# Reading an antibody interface, swap by swap

The starting design is an antibody Fv modelled against a Bifidobacterium protein containing a type I restriction enzyme R protein N-terminal domain. It sits mainly on loops near the beginning of the target sequence.

Target: MSNTGFKVRFDENGDIVDILGGGCLKSTPEEKVRQRFIETLINEYHYPANTIRREVPIQHGSKELRDKDGNPVRADIVVYASKAACLNRDQGKINFVVECKQVRRRAGRRGENHP

Starting design: VH: EVQLVQSGAEVKKPGASVKVSCKASGYTFTKSYMYWVRQAPGQGLEWIGEILPGRGNTNFNEKFKSRATLTVDTSTSTAYLELSSLRSEDTAVYYCARSSRYDYWGQGTLVTVSS VL: DIQMTQSPSSLSASVGDRVTITCKASQNILFQLAWFQQKPGKAPKGLIYSAKKLASGVPSRFSGSGSGTDFTLTISSLQPEDFATYYCQQYIGTVITFGQGTKVEIK

The two are predicted to dock like this:
């Protein structure tokens, strides 16, 4: 097994170097989870990096889908069927979508665990 | 002002070890990767490895992994490269460097390995 | 490891010329490509990161382009202080690698 995998790195401010775009992103808990999952998709599941996009607006027909508050609905990660589908953001050729959730330990877990 | 100040030139015999220091100032030492790069006379740049000082995580070029050790002293904001089992081919200028966006390099440390 | 190959190995040009240096990666590195300038006897200096973004303090005559495997550094109007060796570097892999360098000589 070769060590040719991709690696999430941090810049001089401690912000994330976006594995996909190469620019810098604020190091929020949500973005850390998204970047680590993209790293896993590439390194462990072997999806080509050029088939993956982050924070993709979801379309219904020709119209951008919006939530109850009027905000655009975005998929956290989209894996397309091909690099051409990814380049064109072809929603009809999505392989799958990932929604990333941050898991936090509650303060009460210091002896108050609940099933 | 960001500065990376390296230790002075070293002359070593084959089989010895060398430890090069890199004192950082003007930024948060613990939050960004520090890498080590060398350049043999008349040659290009060769990445040795990296360390994230706040966590101690390291990655190495496989060529050096068995002989190179990267450490830090966070109380003095100093990074160290130790290279053991020196050979004449290890004669080079050794640089510490930080991050790609606000790129800073030490002045270099010449290590000469000769009998 | 991701191999980075630069072209040409060297070139000569006059002040005011447009200079183009290319860098090819052995596999897709997306946009995680940096360019460095090194003058004789000096440490390298970062010029471009993220394939096309200028580092702080770098003159606007320097520009970068490309993505994936094919990248270009352009100097729009060569100045006497641009005599140097230029290196590309990928930073997406677990192992960081540099191109072999391109020496730019001023006539």

Numbering is sequential along each chain. Light CDR-L3 hydrogen-bonds through its backbone to target G5, K7 and R9, while CDR-L1 lies along target D18 to G22. Heavy E50 forms a salt bridge with target R9, and heavy R101 with target D11 and E12. All structures here come from a model, and effects on binding are predicted by scoring them, with nothing measured.

## Trial 1: heavy R to Q at position 101; light Y to K at position 91, I to L at position 92

What happens when CDR-H3 loses a positive charge and CDR-L3 gains one? The variant scores far below the start and cannot be placed reliably. Glutamine cannot keep the salt bridges to target D11 and E12, and lysine may suit target V17 poorly, but neither swap is isolated.

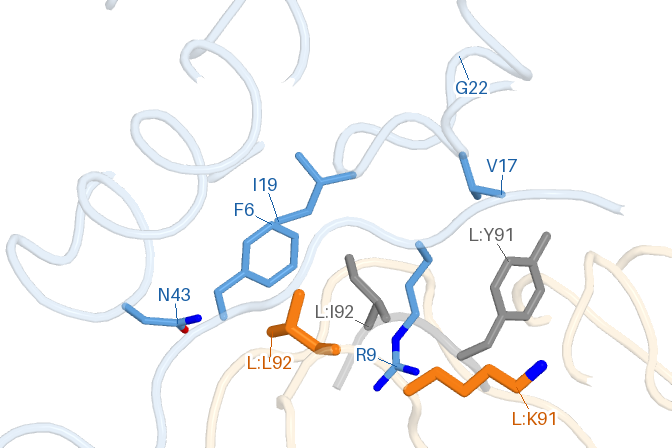
Light L92 and K91 (orange) replace the old side chains (gray), with target F6, V17 and I19 in blue. In every panel, a dashed line is a polar contact in that particular model; the text follows the consensus of the predictions, so the two can differ.

## Trial 2: light Q to L at position 27, G to K at position 93, I to E at position 96

How do new charges fare around target R9? These swaps are predicted to impair binding greatly, leaving the pose uncertain. Light G93 offered that arginine a backbone hydrogen bond and light I96 a nonpolar surface; long charged side chains may disturb both.

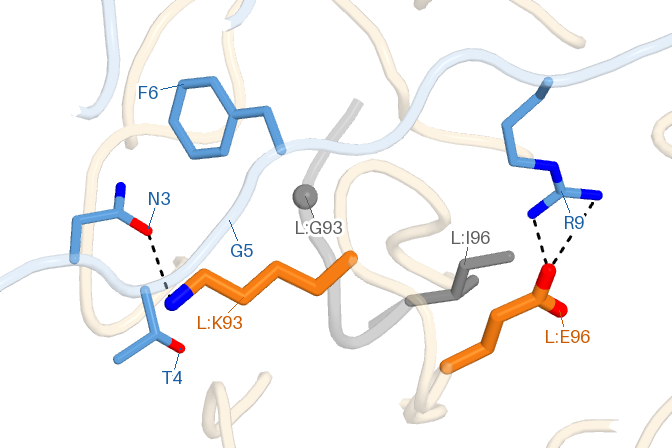
The swaps to light K93 and E96, with target F6 and R9.

## Trial 3: heavy R to G at position 101; light I to Q at position 92

What do glycine in CDR-H3 and glutamine in CDR-L3 bring? Binding becomes much less likely, by the model, and no dependable pose emerges. Glycine offers no charge to target D11 and E12, while polar glutamine plausibly mismatches hydrophobic target F6 and I19.

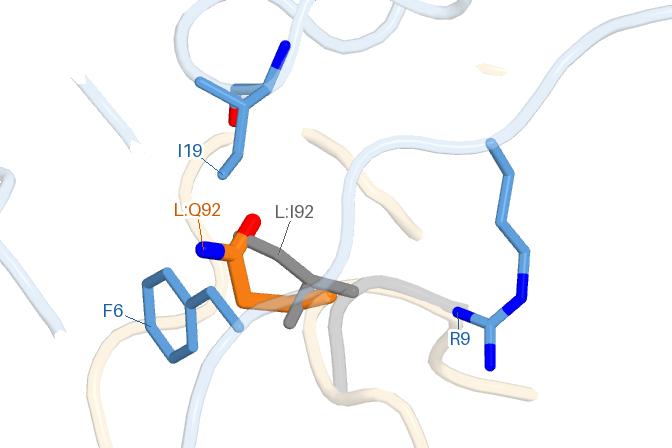
The swap to light Q92, overlaid on the earlier pose with target F6 and I19.

## Trial 4: heavy S to I at position 99; light I to V at position 92, T to I at position 94

What if these loops trade two hydroxyls for hydrocarbon and shorten an isoleucine? The variant scores above the start, and all three swaps carry forward. Heavy I99 exchanges a hydrogen bond to target E12 for packing against target R9. Light I94 keeps its backbone bonds and rests on target N3 and G5; light V92 holds target F6 but leaves I19.

Nearby, heavy Y33 loses its hydrogen bond to target K7 and gains a backbone bond with target F10. The new packing and backbone pairing may explain the gain, though no single swap can claim it.

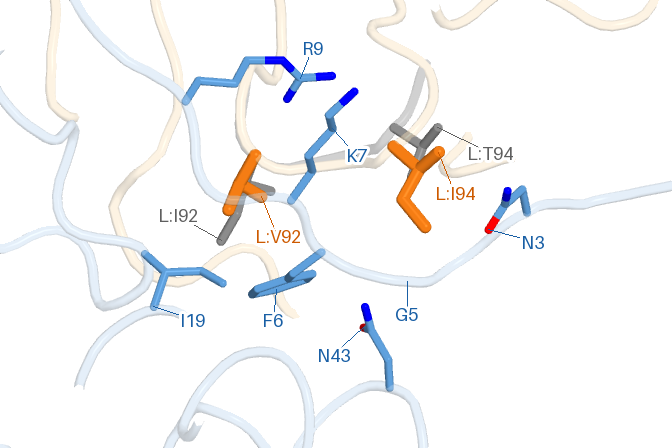
The swaps to light I94 and V92, with target N3, G5 and F6.

## Trial 5: heavy Y to P at position 33; light N to L at position 28, G to S at position 93

How does a set that stiffens CDR-H1 fare? It is far inferior by the score to the best design so far, with no reliable placement. Proline might disrupt backbone pairing with target F10, and serine might reshape the loop beside target R9.

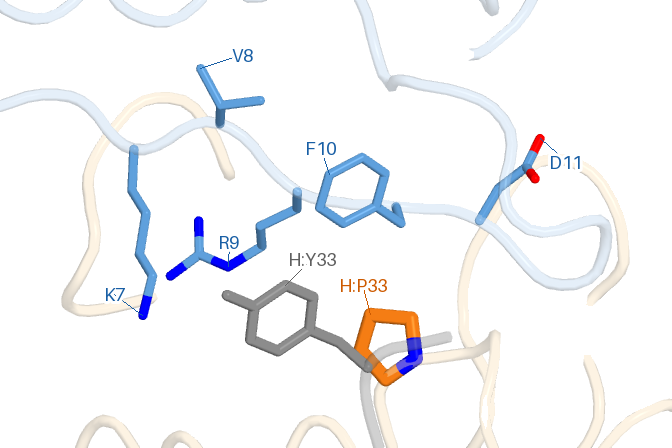
The swap to heavy P33, overlaid on the earlier pose with target R9 and F10.

## Trial 6: heavy Y to D at position 33; light Q to N at position 32

What comes of smaller side chains in CDR-H1 and CDR-L1? The pair is predicted to improve binding and joins the best design so far. Heavy D33 gives up the ring's packing on target K7 and F10, but adds a second hydrogen bond to the latter's backbone. Its negative charge plausibly suits target R9, which it still touches.

Light N32 keeps the bond to target I19 while losing target D18 and G21; light F31 now covers that glycine.

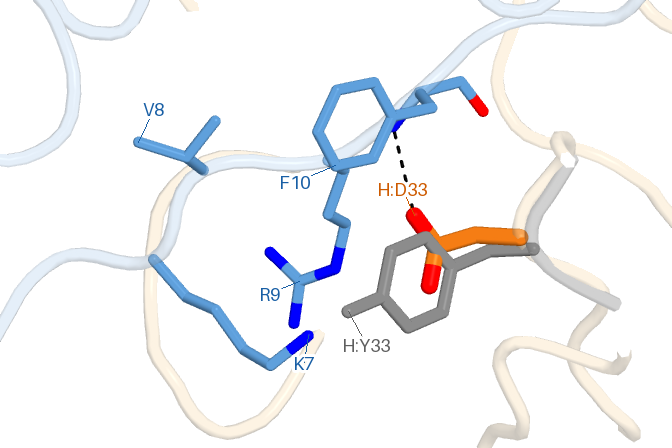
The swap to heavy D33, with target K7, R9 and F10.

## Trial 7: heavy D to Y at position 33; light V to I at position 92

What if two starting residues return? The result scores below the best design so far. Light I92 makes the same contacts as valine. Tyrosine regains packing but forfeits the extra bond to target F10, and heavy R101 loses its salt bridge with target D11, so polar losses may be responsible.

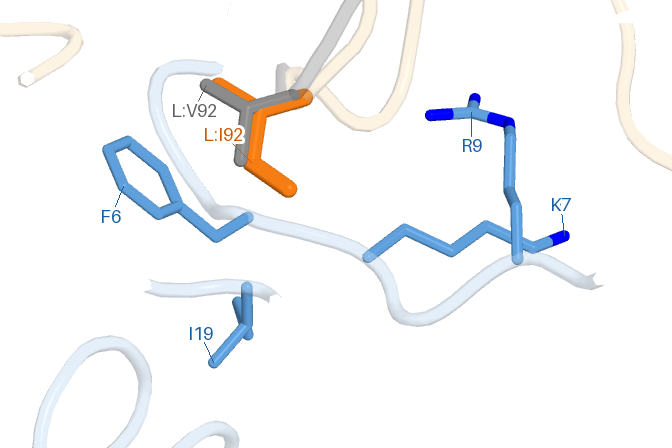
The swap to light I92, with target F6 and I19.

## Trial 8: heavy I to D at position 99, Y to S at position 102; light I to V at position 94

How does a more polar CDR-H3 work with a trimmed CDR-L3? By the model, it is far less likely to bind. Reduced packing on target R9, N3 and G5 could matter, but the new contacts are too uncertain to tell.

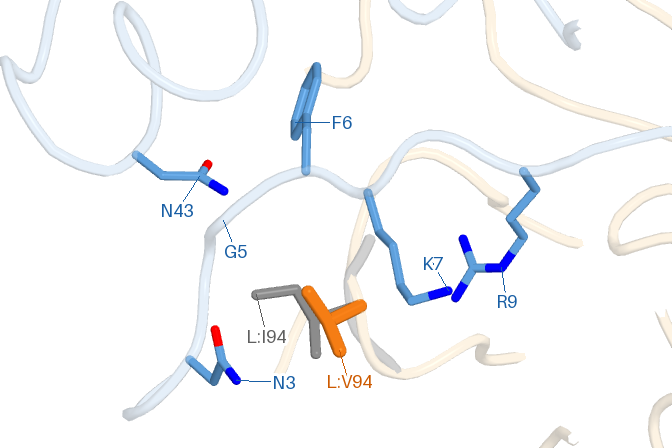
The swap to light V94, overlaid on the earlier pose with target N3 and G5.

## Trial 9: heavy K to F at position 31; light F to R at position 31, V to L at position 92

What if CDR-H1 and CDR-L1 trade charge and aromatic character? The design scores far below the best design so far. Heavy F31 reaches target N13 and G14, light R31 hydrogen-bonds to target G21, and light L92 keeps valine's contacts. Light Q27 and N28 lose their holds on target T4 and N50, yet these mixed changes hardly explain so large a drop.

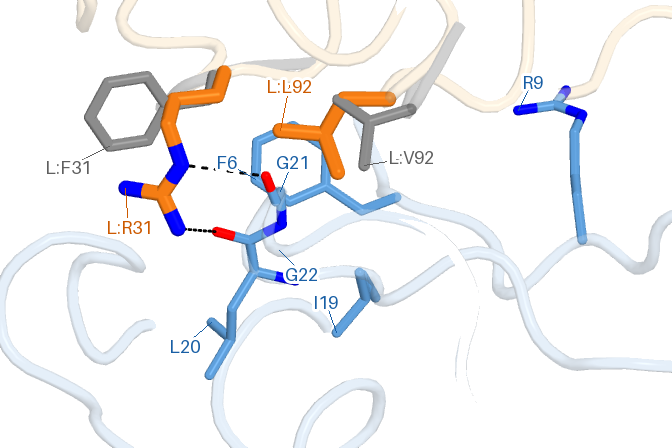
The swaps to light L92 and R31, with target F6, I19 and G21.

## Trial 10: heavy D to S at position 33; light N to L at position 32

What follows from replacing this acid and amide? Predicted binding is greatly impaired. Heavy S33 keeps both bonds to target F10 but no longer leans on target R9. Light L32 lies against target I19 and G21 without asparagine's hydrogen bond. The lost charge, the lost bond or both may count.

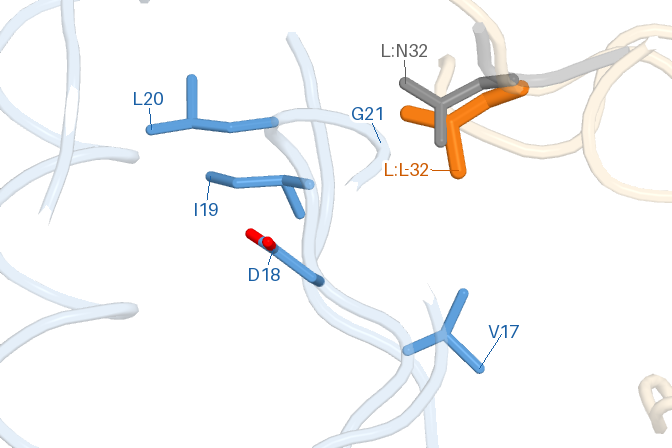
The swap to light L32, with target I19 and G21.

## Trial 11: heavy D to Y at position 33; light L to G at position 30, Y to V at position 91

What if the heavy chain gains bulk while the light chain sheds it? The variant is much inferior by the score. Light G30 abandons target L20, A49 and N50, light V91 loses target V17 and only grazes R9, and heavy Y33 again lacks the extra bond. Lost light-chain packing probably contributes.

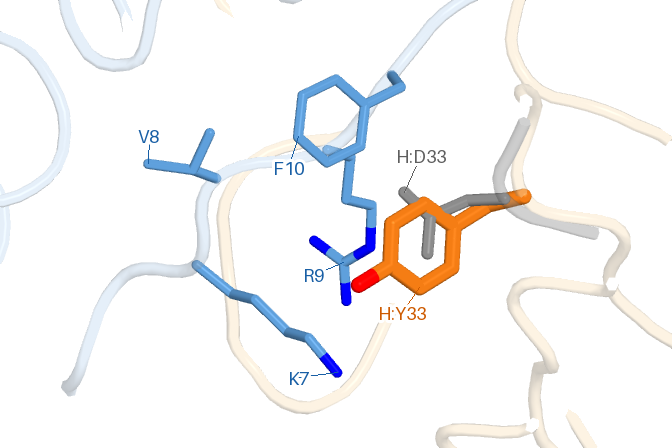
The swap to heavy Y33, with target K7, R9 and F10.

## Trial 12: light F to L at position 31, V to G at position 92, I to T at position 94

How do three smaller side chains fare? They make binding less likely, by the model. Light L31 still covers target G21 and the swapped residues' backbone bonds survive. However, light G92 loses packing on target F6 and I19, and light T94 on target N3, suggesting that those side chains matter. Heavy E50 also loses its salt bridge with target K7.

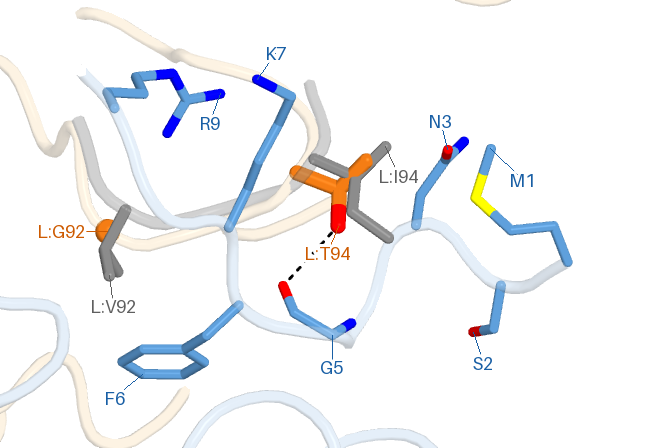
The swaps to light T94 and G92, with target N3, G5 and F6.

## Trial 13: heavy I to S at position 99; light F to L at position 31

And if that leucine accompanies serine in CDR-H3? The score is about level, so the best design so far stands. Heavy S99 shifts from target R9 to D11 and E12, while light L31 keeps target G21. Both positions seem tolerant, unless their effects cancel.

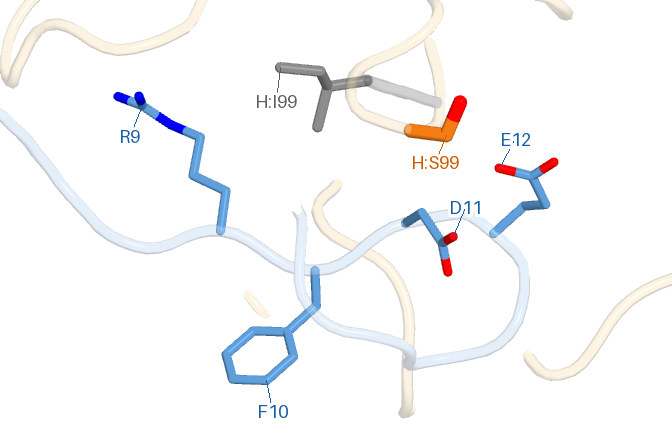
The swap to heavy S99, with target R9, D11 and E12.

## Trial 14: heavy D to P at position 33; light I to P at position 94

What does proline do where backbones meet? The pair is predicted to impair binding severely, and no trustworthy pose results. The original residues paired with the backbones of target F10 and G5; proline, rigid and lacking an amide hydrogen, may prevent that.

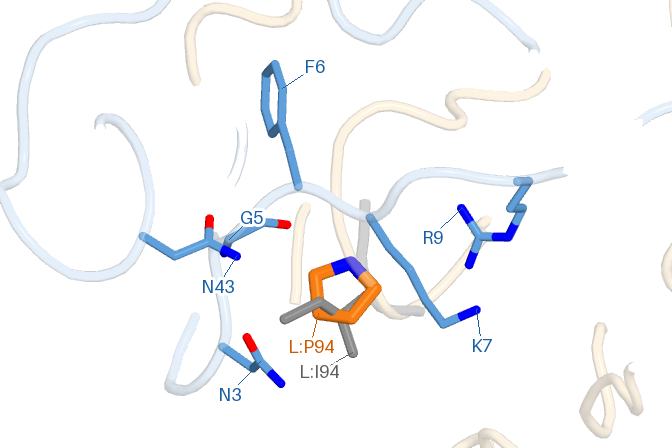
The swap to light P94, overlaid on the earlier pose with target G5 and R9.

## Trial 15: heavy S to N at position 32, E to N at position 50; light I to L at position 96

What happens when the partners of target R9 and D11 change? The variant scores far below the best design so far, its placement unresolved. Neutral heavy N50 cannot form glutamate's salt bridges with target K7 and R9, a plausible cause, though the other swaps may contribute.

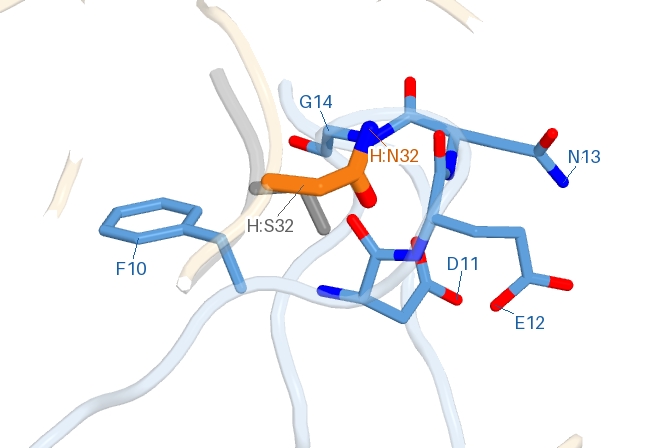
The swap to heavy N32, overlaid on the earlier pose with target D11 and E12.

## The final design and the target's preferences

The overall best comes from trial 6 and carries heavy D33 and I99 with light N32, V92 and I94. It scores far above the start, with moderate confidence in its modelled interface.

Final design: VH: EVQLVQSGAEVKKPGASVKVSCKASGYTFTKSDMYWVRQAPGQGLEWIGEILPGRGNTNFNEKFKSRATLTVDTSTSTAYLELSSLRSEDTAVYYCARISRYDYWGQGTLVTVSS VL: DIQMTQSPSSLSASVGDRVTITCKASQNILFNLAWFQQKPGKAPKGLIYSAKKLASGVPSRFSGSGSGTDFTLTISSLQPEDFATYYCQQYVGIVITFGQGTKVEIK

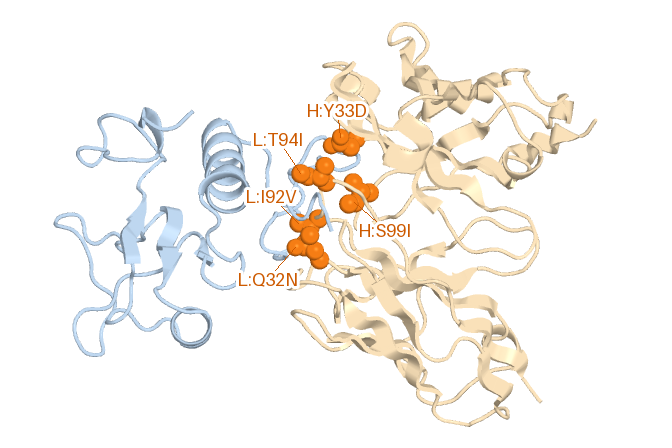
The final complex, with the target pale blue, the binder pale orange and side chains changed from the start as orange spheres.

The predictions favor matched charges: acids at heavy 33 and 50 near target K7 and R9, and arginine at heavy 101 facing target D11. In the light chain, they favor branched hydrophobic residues at 92 and 94 alongside backbone pairing, a short amide at 32 for the backbone of target I19, and retaining L30, Y91, G93 and I96. Heavy 99 and light 31 appear more forgiving.

Since swaps always came in groups, these preferences are inferences. They argue against proline where backbones pair, new charges in CDR-L3, neutralized salt bridges, and stripping away the side chains that cover target F6, V17, I19 and L20.